Scientist: The target is a DUF433 domain-containing protein from Actinomycetota: MDLTSIIHMQPGVRGGQPCFKGTRISVNDVLDYLASGMSSDEIIADFPELTAVHIQAAIEFAALPERHLATPV

The starting antibody Fv, numbered sequentially along each chain, is: VH: EVKLVESGGGLVQPGGSRKLSCAASGFTLSSYGMAWVRQAPGKGPEWVAFIFAVGDEAYYADTVTGRFTISRENAKNTLYLEMSSLRSEDTAMYYCARWTLTRGGDYVYEYWGQGTSVTVSS VL: DVVMTQTPLSLPVSLGDQASISCRSSQSLLDDGGNTYLHWYLQKPGQSPKLLIYKVSNRASGVPDRFSGSGSGTDFTLKISRVEAEDLGVYFCSQDLESPVTFGGGTKLEIK

Co-folded model of the target and the binder:
């Protein structure tokens, strides 16, 4: 999927970390919830701004070889 | 060694224009988010503009939106700030700064240039 | 915008003294992920600001351990355990939790 349409980084938003466009929910928030054992459905129930597409985007972002949206390696 | 050198400042009349340059060395400028930060005499810094590493997406402070444009020229490893419709409140030292990922995983302005002075006076 | 307020505006010291600088934000700098986005910069005379402390208490590369940061929520402190001549200048706090990024007005550390 095109991650640049879903995830962005903005100065002064949660320290500039990757967040889902239109929200203040970070990629790392979603990854932390998944790592703690929450299902995608449980995450979306707790954060109704999110969709299954956002969860998938977080996973794909974490799996990217070193080409970051706006960050140096 | 990361180095940022600003130039292009000077005295300008109100309503005038200026183009500032920031020459980068020791790193590839297009690989990093870059900012312009200004500091009026005796005041704290004020963020002005930011440009992403990938693409040309840019953000501006409300105080400069519509008057200032941040850009870069990758072939010259140089960041620019085009300023128009200048006002007395734009008088400041202008710094370029690199948006740097720390070892702790956070983005900060770790590297700053020495600045170039812009004075808007009638 | 998040307002960053520093006290004192000027802090005269003798070399070797302990120094303490305060920064208060107009809203909590703690995010939902448990991070607090408060940073400190030092601007030596005639120089640009340089990062000193990030996320309240983490020293930037090359910063001596006589510098320490603490605080939470809206109240933060920078301490220098034994002031040296190279520590003189203006200290700024900043936040980047909320856009736009904002800075304090500064605290000038100077010799008595």
């Amino acid at each position: 999927m095109d991650l640049t349409s879903i995830i962005h980084m903005q100065p002064g938003v949660r320290g500039g970390q990757p967040c889902f466009k239109g929200t203040r929910i970070s990629v790392n928030d979603v990854l932390d919830y998944l790592a703690s054992g929450m299902s995608s459905d449980e995450i979306i129930a707790d954060f109704p701004e999110l969709t299954a597409v956002h969860i998938q985007a977080a996973i794909e972002f974490a799996a990217l070889p070193e080409r970051h949206l706006a960050t140096p390696v | 060694e990361v180095k940022l050198v600003e130039s292009g400042g000077g005295l300008v009349q109100p309503g005038g224009s200026r183009k500032l340059s920031c020459a980068a060395s020791g790193f590839t400028l297009s690989s990093y988010g870059m900012a312009w930060v200004r500091q009026a005499p005796g005041k704290g810094p004020e963020w002005v503009a930011f440009i992403f590493a990938v693409g040309d997406e840019a953000y501006y402070a409300d105080t400069v939106t519509g008057r200032f444009t941040i850009s870069r020229e990758n072939a010259k490893n140089t960041l620019y700030l085009e300023m128009s419709s200048l006002r007395s409140e734009d008088t400041a030292m202008y710094y370029c700064a690199r948006w740097t990922l720390t070892r702790g995983g956070d983005y900060v302005y770790e590297y700053w240039g020495q600045g170039t002075s812009v004075t808007v006076s009638s | 915008d998040v307002v960053m307020t520093q006290t004192p505006l000027s802090l005269p010291v003798s070399l070797g003294d302990q120094a303490s600088i305060s920064c208060r934000s107009s809203q909590s700098l703690l995010d939902d992920g448990g991070n607090t986005y408060l940073h400190w910069y030092l601007q030596k005379p005639g120089q640009s600001p340089k990062l000193l402390i990030y996320k309240v208490s983490n020293r930037a590369s090359g910063v001596p351990d006589r510098f320490s940061g603490s605080g939470s929520g809206t109240d933060f402190t920078l301490k220098i355990s034994r002031v040296e001549a190279e520590d003189l200048g203006v200290y700024f706090c900043s936040q980047d939790l909320e856009s736009p990024v904002t800075f304090g007005g500064g605290t000038k550390l100077e010799i008595k």

All structures and effects on binding here are computed from how a structure predictor judges the interface, not measured.

What does the first trial, VL G33R in CDR-L1, do?

Colleague: It is expected to be a weaker binder. The glycine only grazes target R14 and D29, and the arginine variant has no reliable pose. A long, positive side chain may be awkward beside R14.

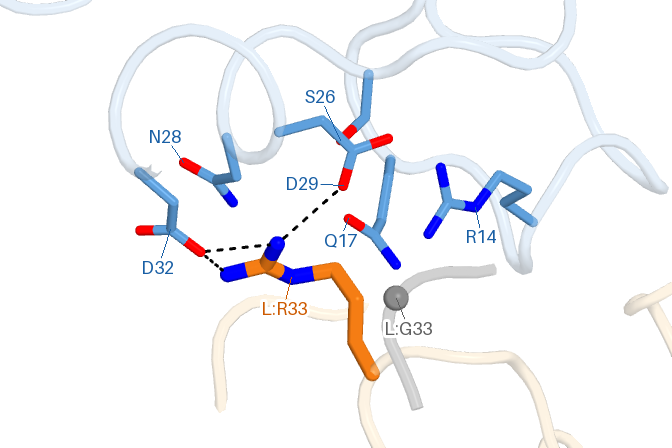
VL G33R near target R14 and D29, with old side chains gray, new ones orange and target residues blue. Dashes in these pictures mark polar contacts in a single prediction; the text follows the consensus of the predictions, so the two can differ.

Scientist: What about VL Y37H with VL L97M?

Colleague: Weaker binding is expected. VL Y37 lies against target R14 and G15 and hydrogen-bonds to Q17 and the R14 backbone, while VL L97 bonds through its backbone to R14 and R24. The variant cannot be placed with confidence, so neither substitution can be singled out.

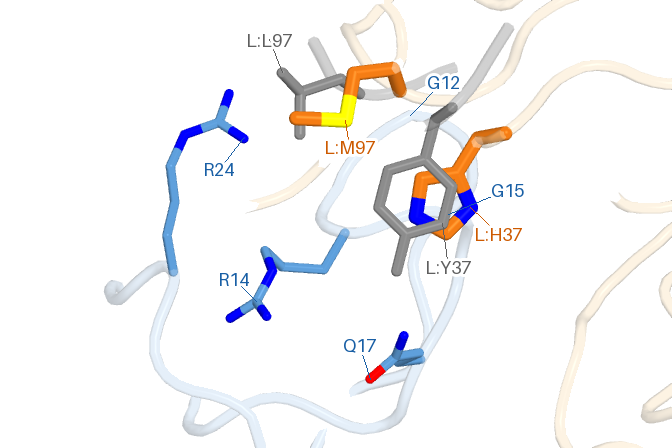
VL Y37H and L97M with target R14, G15, Q17 and R24.

Scientist: And VH F52Y, in CDR-H2?

Colleague: Binding is predicted to stay about the same. Phenylalanine rests on target M9. Tyrosine keeps that contact, reaches H8 and hydrogen-bonds to the M9 backbone, but the extra contacts bring no clear benefit, and the substitution is not kept.

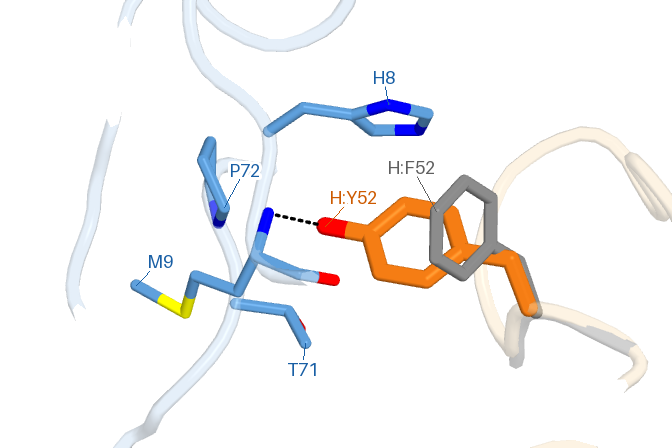
VH F52Y near target H8 and M9, with the old binder laid onto the new pose.

Scientist: Suppose we combine VH V54D and VL E98G.

Colleague: Little change in binding is expected. VH 54 goes from brushing target A70 to having no stable contact. VL 98 loses its salt bridge to R24 and its backbone bond to G12. The pose shifts, bringing VH Y59 and Y109 to target P11, which may compensate. The starting design stays.

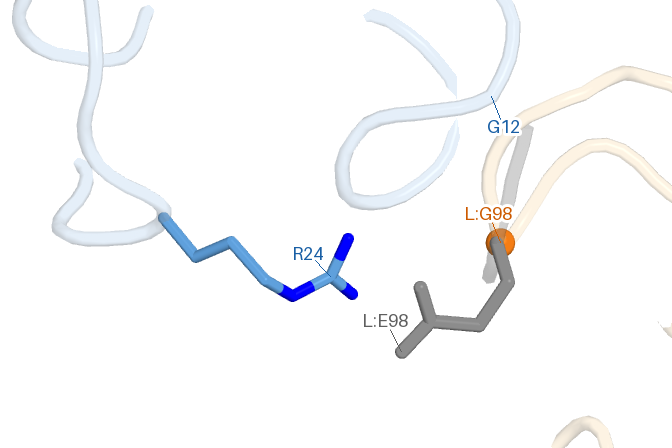
VL E98G with target G12 and R24.

Scientist: How does VH W99E with VL L97V fare?

Colleague: That pair is expected to make a weaker binder, and its pose is uncertain. VH W99, in CDR-H3, sits against target P11 and G16. Replacing a broad ring with a charge plausibly spoils that fit, though valine could also disturb the backbone bonds at VL 97.

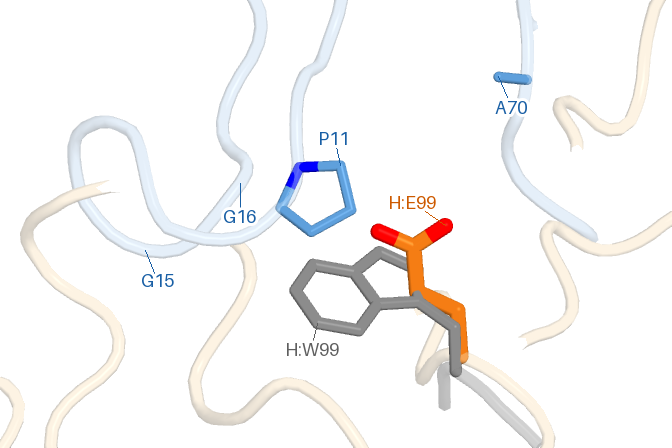
VH W99E near target P11 and G16, with the variant laid onto the earlier pose.

Scientist: Next is VL E98W with VL S99M, in CDR-L3.

Colleague: The prediction is a weaker binder. Both original residues make backbone hydrogen bonds to target G12, and VL E98 pairs with R24. No dependable pose emerges. Two bulkier side chains may crowd this close approach between loops.

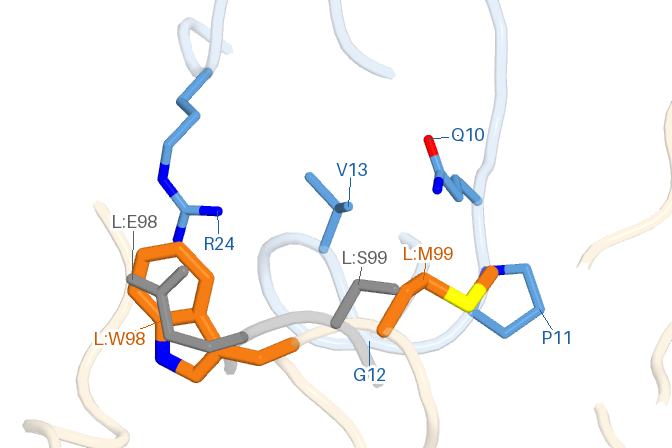
VL E98W and S99M near target G12 and R24, with the variant laid onto the earlier pose.

Scientist: What if VL D31T accompanies VL E98T?

Colleague: This is expected to bind more weakly, with no trustworthy placement. Threonines cannot reproduce the salt bridges from VL D31 to target R14 and VL E98 to R24. Since the variant with VL E98G held level, I suspect the loss of D31.

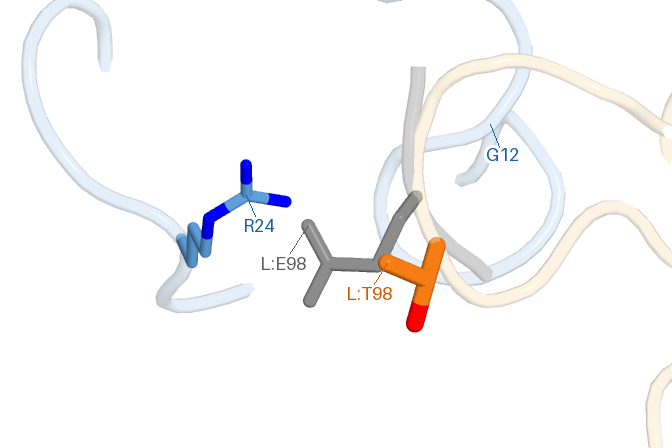
VL E98T with target G12 and R24.

Scientist: And VL Y37F alone?

Colleague: Predicted binding is essentially unchanged, and tyrosine stays. Phenylalanine still covers target R14 and G15 but loses the hydrogen bonds to R14 and Q17. That suggests the ring matters more than its hydroxyl.

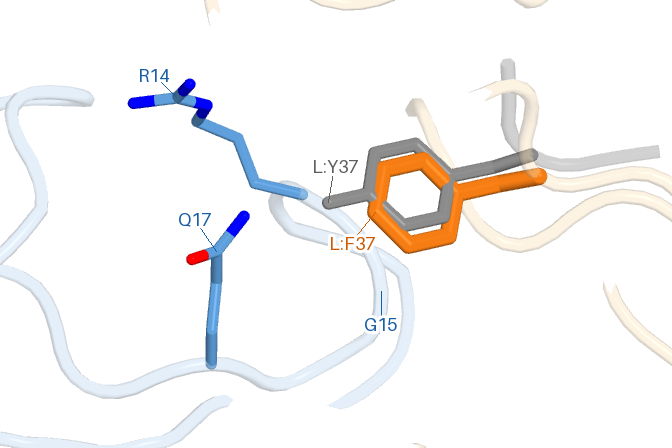
VL Y37F with target R14, G15 and Q17.

Scientist: What happens with VH F52Y and VL E98Y together?

Colleague: They are expected to give a stronger binder, which becomes the best design so far. VH Y52 extends the contact from target M9 to H8. VL Y98 keeps the backbone bond to G12 and trades the salt bridge for packing against R24, whose flat guanidinium group can suit an aromatic ring. Since VH F52Y alone was neutral, VL Y98 or the combination is probably responsible.

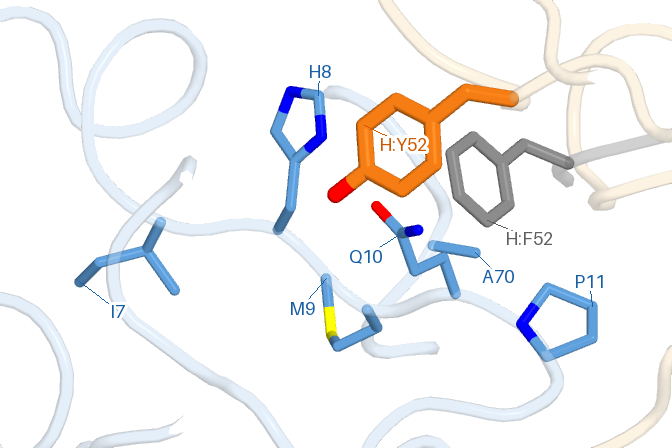
VH F52Y with target H8, M9 and Q10.

Scientist: From there, what about VH E57R with VH Y59R?

Colleague: A much weaker binder is expected, and the pose becomes unreliable. Both original CDR-H2 residues hydrogen-bond to target H8, while VH E57 forms a salt bridge with K21 and VH Y59 leans on Q10. Arginines would bring positive charge toward that lysine, a likely source of repulsion.

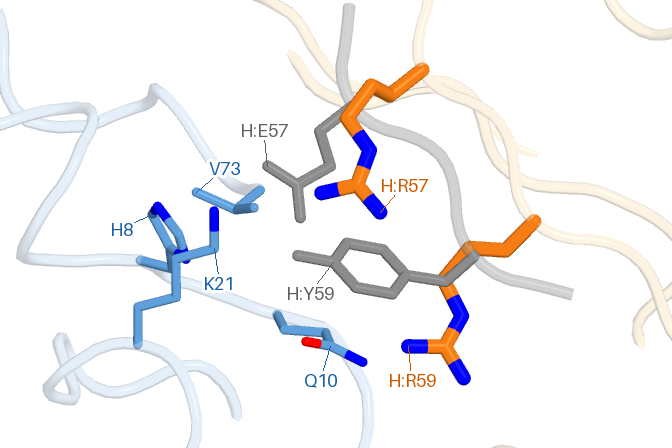
VH E57R and Y59R with target H8, Q10 and K21.

Scientist: How about VL D31E?

Colleague: It is expected to be a weaker binder. Glutamate retains the salt bridge to target R14 and the hydrogen bond to Q17, but both it and VL L97 stop nestling against R14. The extra methylene seems to loosen the fit, so charge alone is apparently not enough.

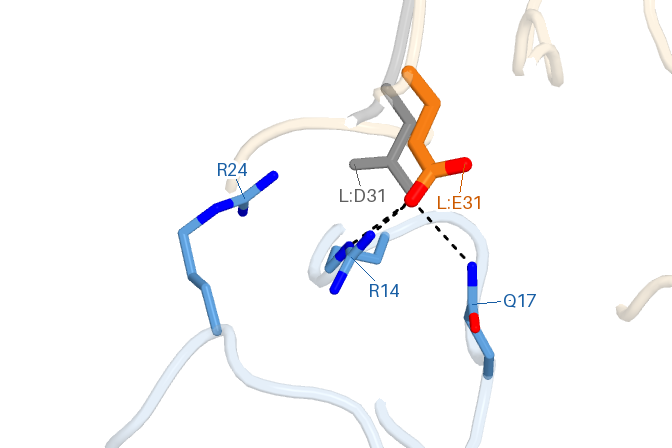
VL D31E with target R14, Q17 and R24.

Scientist: What does VH A53F do?

Colleague: Stronger binding is expected, making this the best design so far. Alanine has no lasting contact with the target, whereas phenylalanine reaches M9 and L69. The larger ring probably buries hydrophobic surface that the methyl group left uncovered.

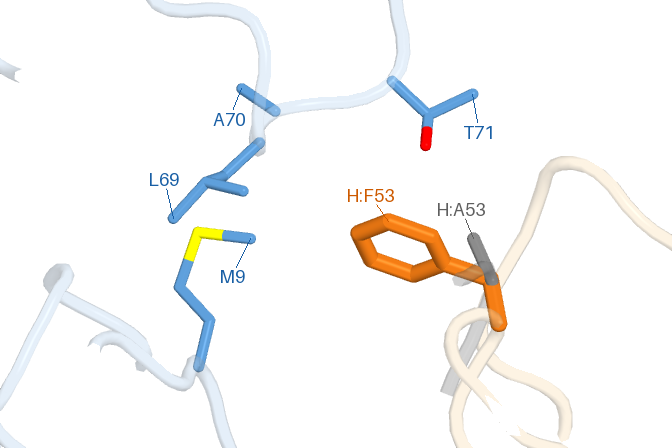
VH A53F with target M9 and L69.

Scientist: And if VL Y98E restores the original glutamate?

Colleague: The result is predicted to be a weaker binder. The salt bridge to target R24 returns, but the ring's contact with R24 and the backbone bond to G12 disappear. This isolates the position and favors tyrosine in this design, so it stays.

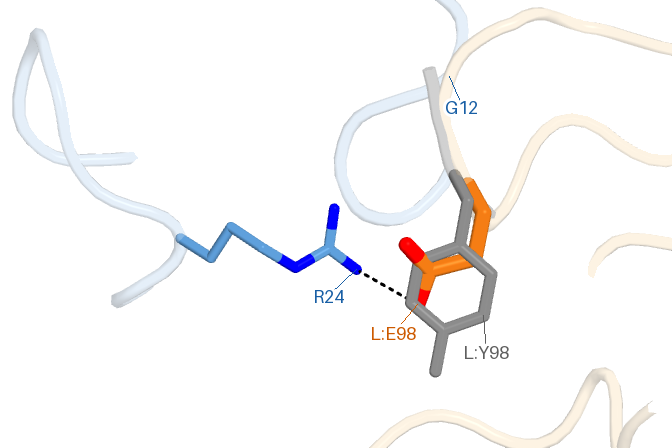
VL Y98E with target G12 and R24.

Scientist: What about pairing VL G33R with VL Y37F?

Colleague: That is expected to be a far weaker binder. VL R33 forms salt bridges with target D29 and D32, where glycine only skimmed R14. However, VL D32 now sits near the like-charged target D29, VL D31 no longer lies against R14, and VL F37 lacks the tyrosine's hydrogen bonds. The earlier single substitutions point toward the arginine, though they were made in the starting design.

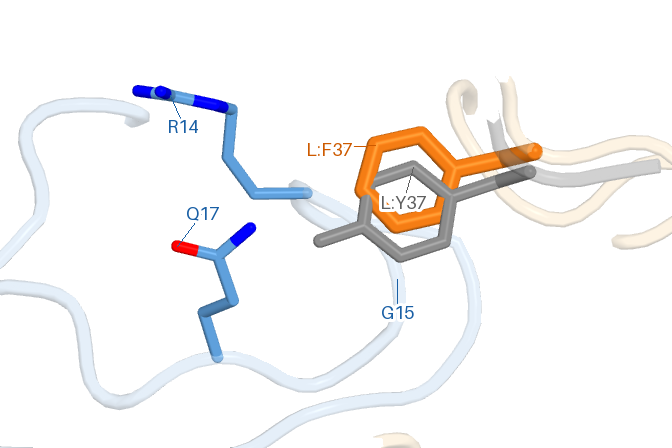
VL Y37F with target R14, G15 and Q17.

Scientist: And VH Y32F with VH R98G?

Colleague: Expect a weaker binder. In CDR-H1, VH 32 exchanges a glancing touch on target P72 for contact with V73, while VH 98 has no persistent target contact either way. The contacts do not explain the decline, though glycine might loosen the base of CDR-H3.

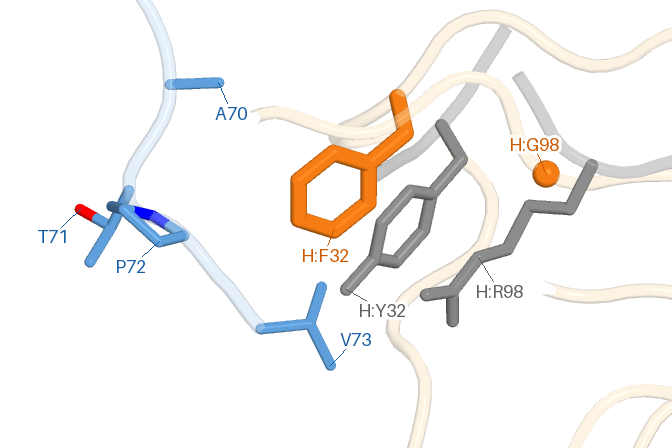
VH Y32F and R98G near target P72 and V73.

Scientist: How does VL Y37T with VL V101F come out?

Colleague: It is expected to be a much weaker binder, without a credible pose. Threonine removes the ring over target R14 and G15, and phenylalanine adds bulk where VL V101 meets P11. Either could upset the fit around this loop.

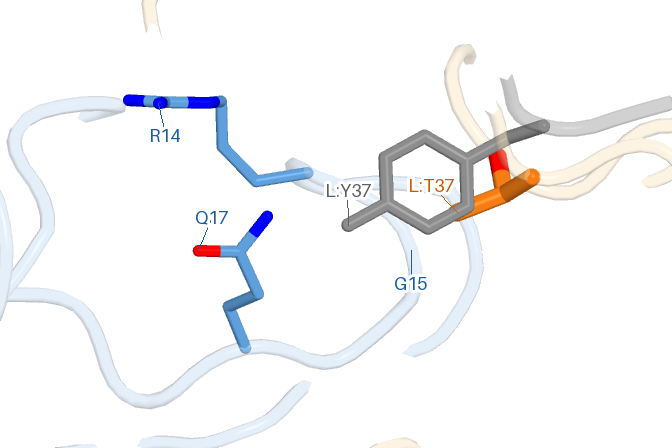
VL Y37T with target R14, G15 and Q17.

Scientist: What of VH W99E with VL D96Q?

Colleague: Here the prediction is far weaker binding, and the placement is uncertain. VH W99 spans target M9, Q10, P11 and G16, while VL D96 makes backbone bonds to G12 and G15. Both variants containing VH W99E fare poorly, which implicates the lost tryptophan without isolating it.

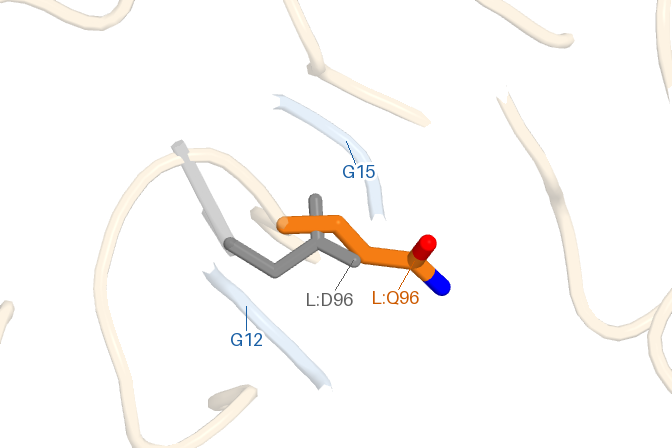
VL D96Q with target G12 and G15.

Scientist: And VL D96T with VL L97E?

Colleague: This is expected to be a stronger binder, and both substitutions are kept. VL T96 preserves the backbone bonds to target G12 and G15. VL E97 keeps those to R14 and R24, gives up leucine's packing against R14, and adds a salt bridge to R24. That arginine now meets both an acid and the VL Y98 ring, a plausible advantage. Contacts also rearrange around target M9 and Q10, so neither substitution gets sole credit.

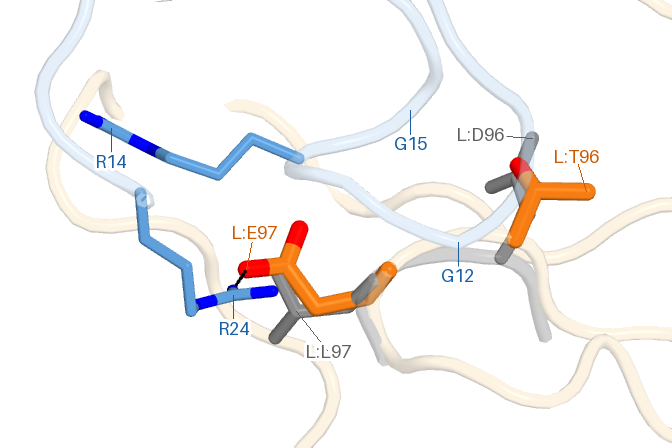
VL D96T and L97E with target G12, R14, G15 and R24.

Scientist: Which design is best overall?

Colleague: That one, carrying VH F52Y and A53F with VL D96T, L97E and E98Y. It is expected to be a far stronger binder than the start, although its predicted interface is only moderately confident.

Its sequence is: VH: EVKLVESGGGLVQPGGSRKLSCAASGFTLSSYGMAWVRQAPGKGPEWVAFIYFVGDEAYYADTVTGRFTISRENAKNTLYLEMSSLRSEDTAMYYCARWTLTRGGDYVYEYWGQGTSVTVSS VL: DVVMTQTPLSLPVSLGDQASISCRSSQSLLDDGGNTYLHWYLQKPGQSPKLLIYKVSNRASGVPDRFSGSGSGTDFTLKISRVEAEDLGVYFCSQTEYSPVTFGGGTKLEIK

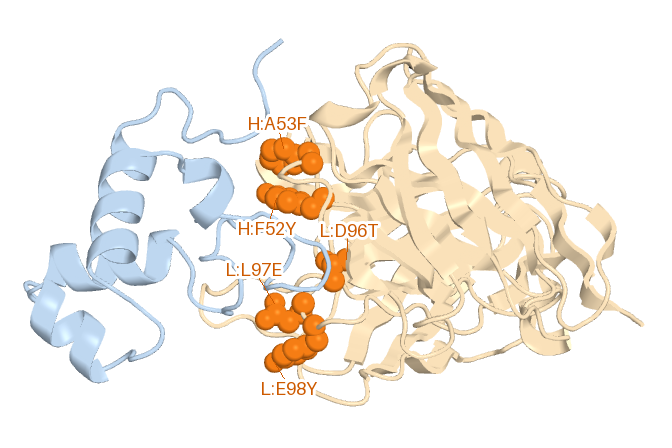
The final complex, with the target pale blue, the binder pale orange and side chains that differ from the start as orange spheres.

Scientist: So what does this target want from a binder?

Colleague: The predictions favor a close fit around the target stretch from H8 to Q17. Aromatic residues at VH 52, 53, 59 and 99 cover H8 through P11, while CDR-L3 bonds backbone to backbone with G12, R14 and G15. Target R14 suits a short acid at VL 31 and a ring at VL 37. Target R24 suits glutamate at VL 97 beside tyrosine at VL 98, and K21 pairs with the acid at VH 57.

They disfavor arginine at VL 33 and a longer acid at VL 31. Less certainly, since these were changed in pairs, avoid positive charges at VH 57 and 59, an acid at VH 99, and extra bulk at VL 99 or 101. A new salt bridge may not pay if it costs the surrounding fit.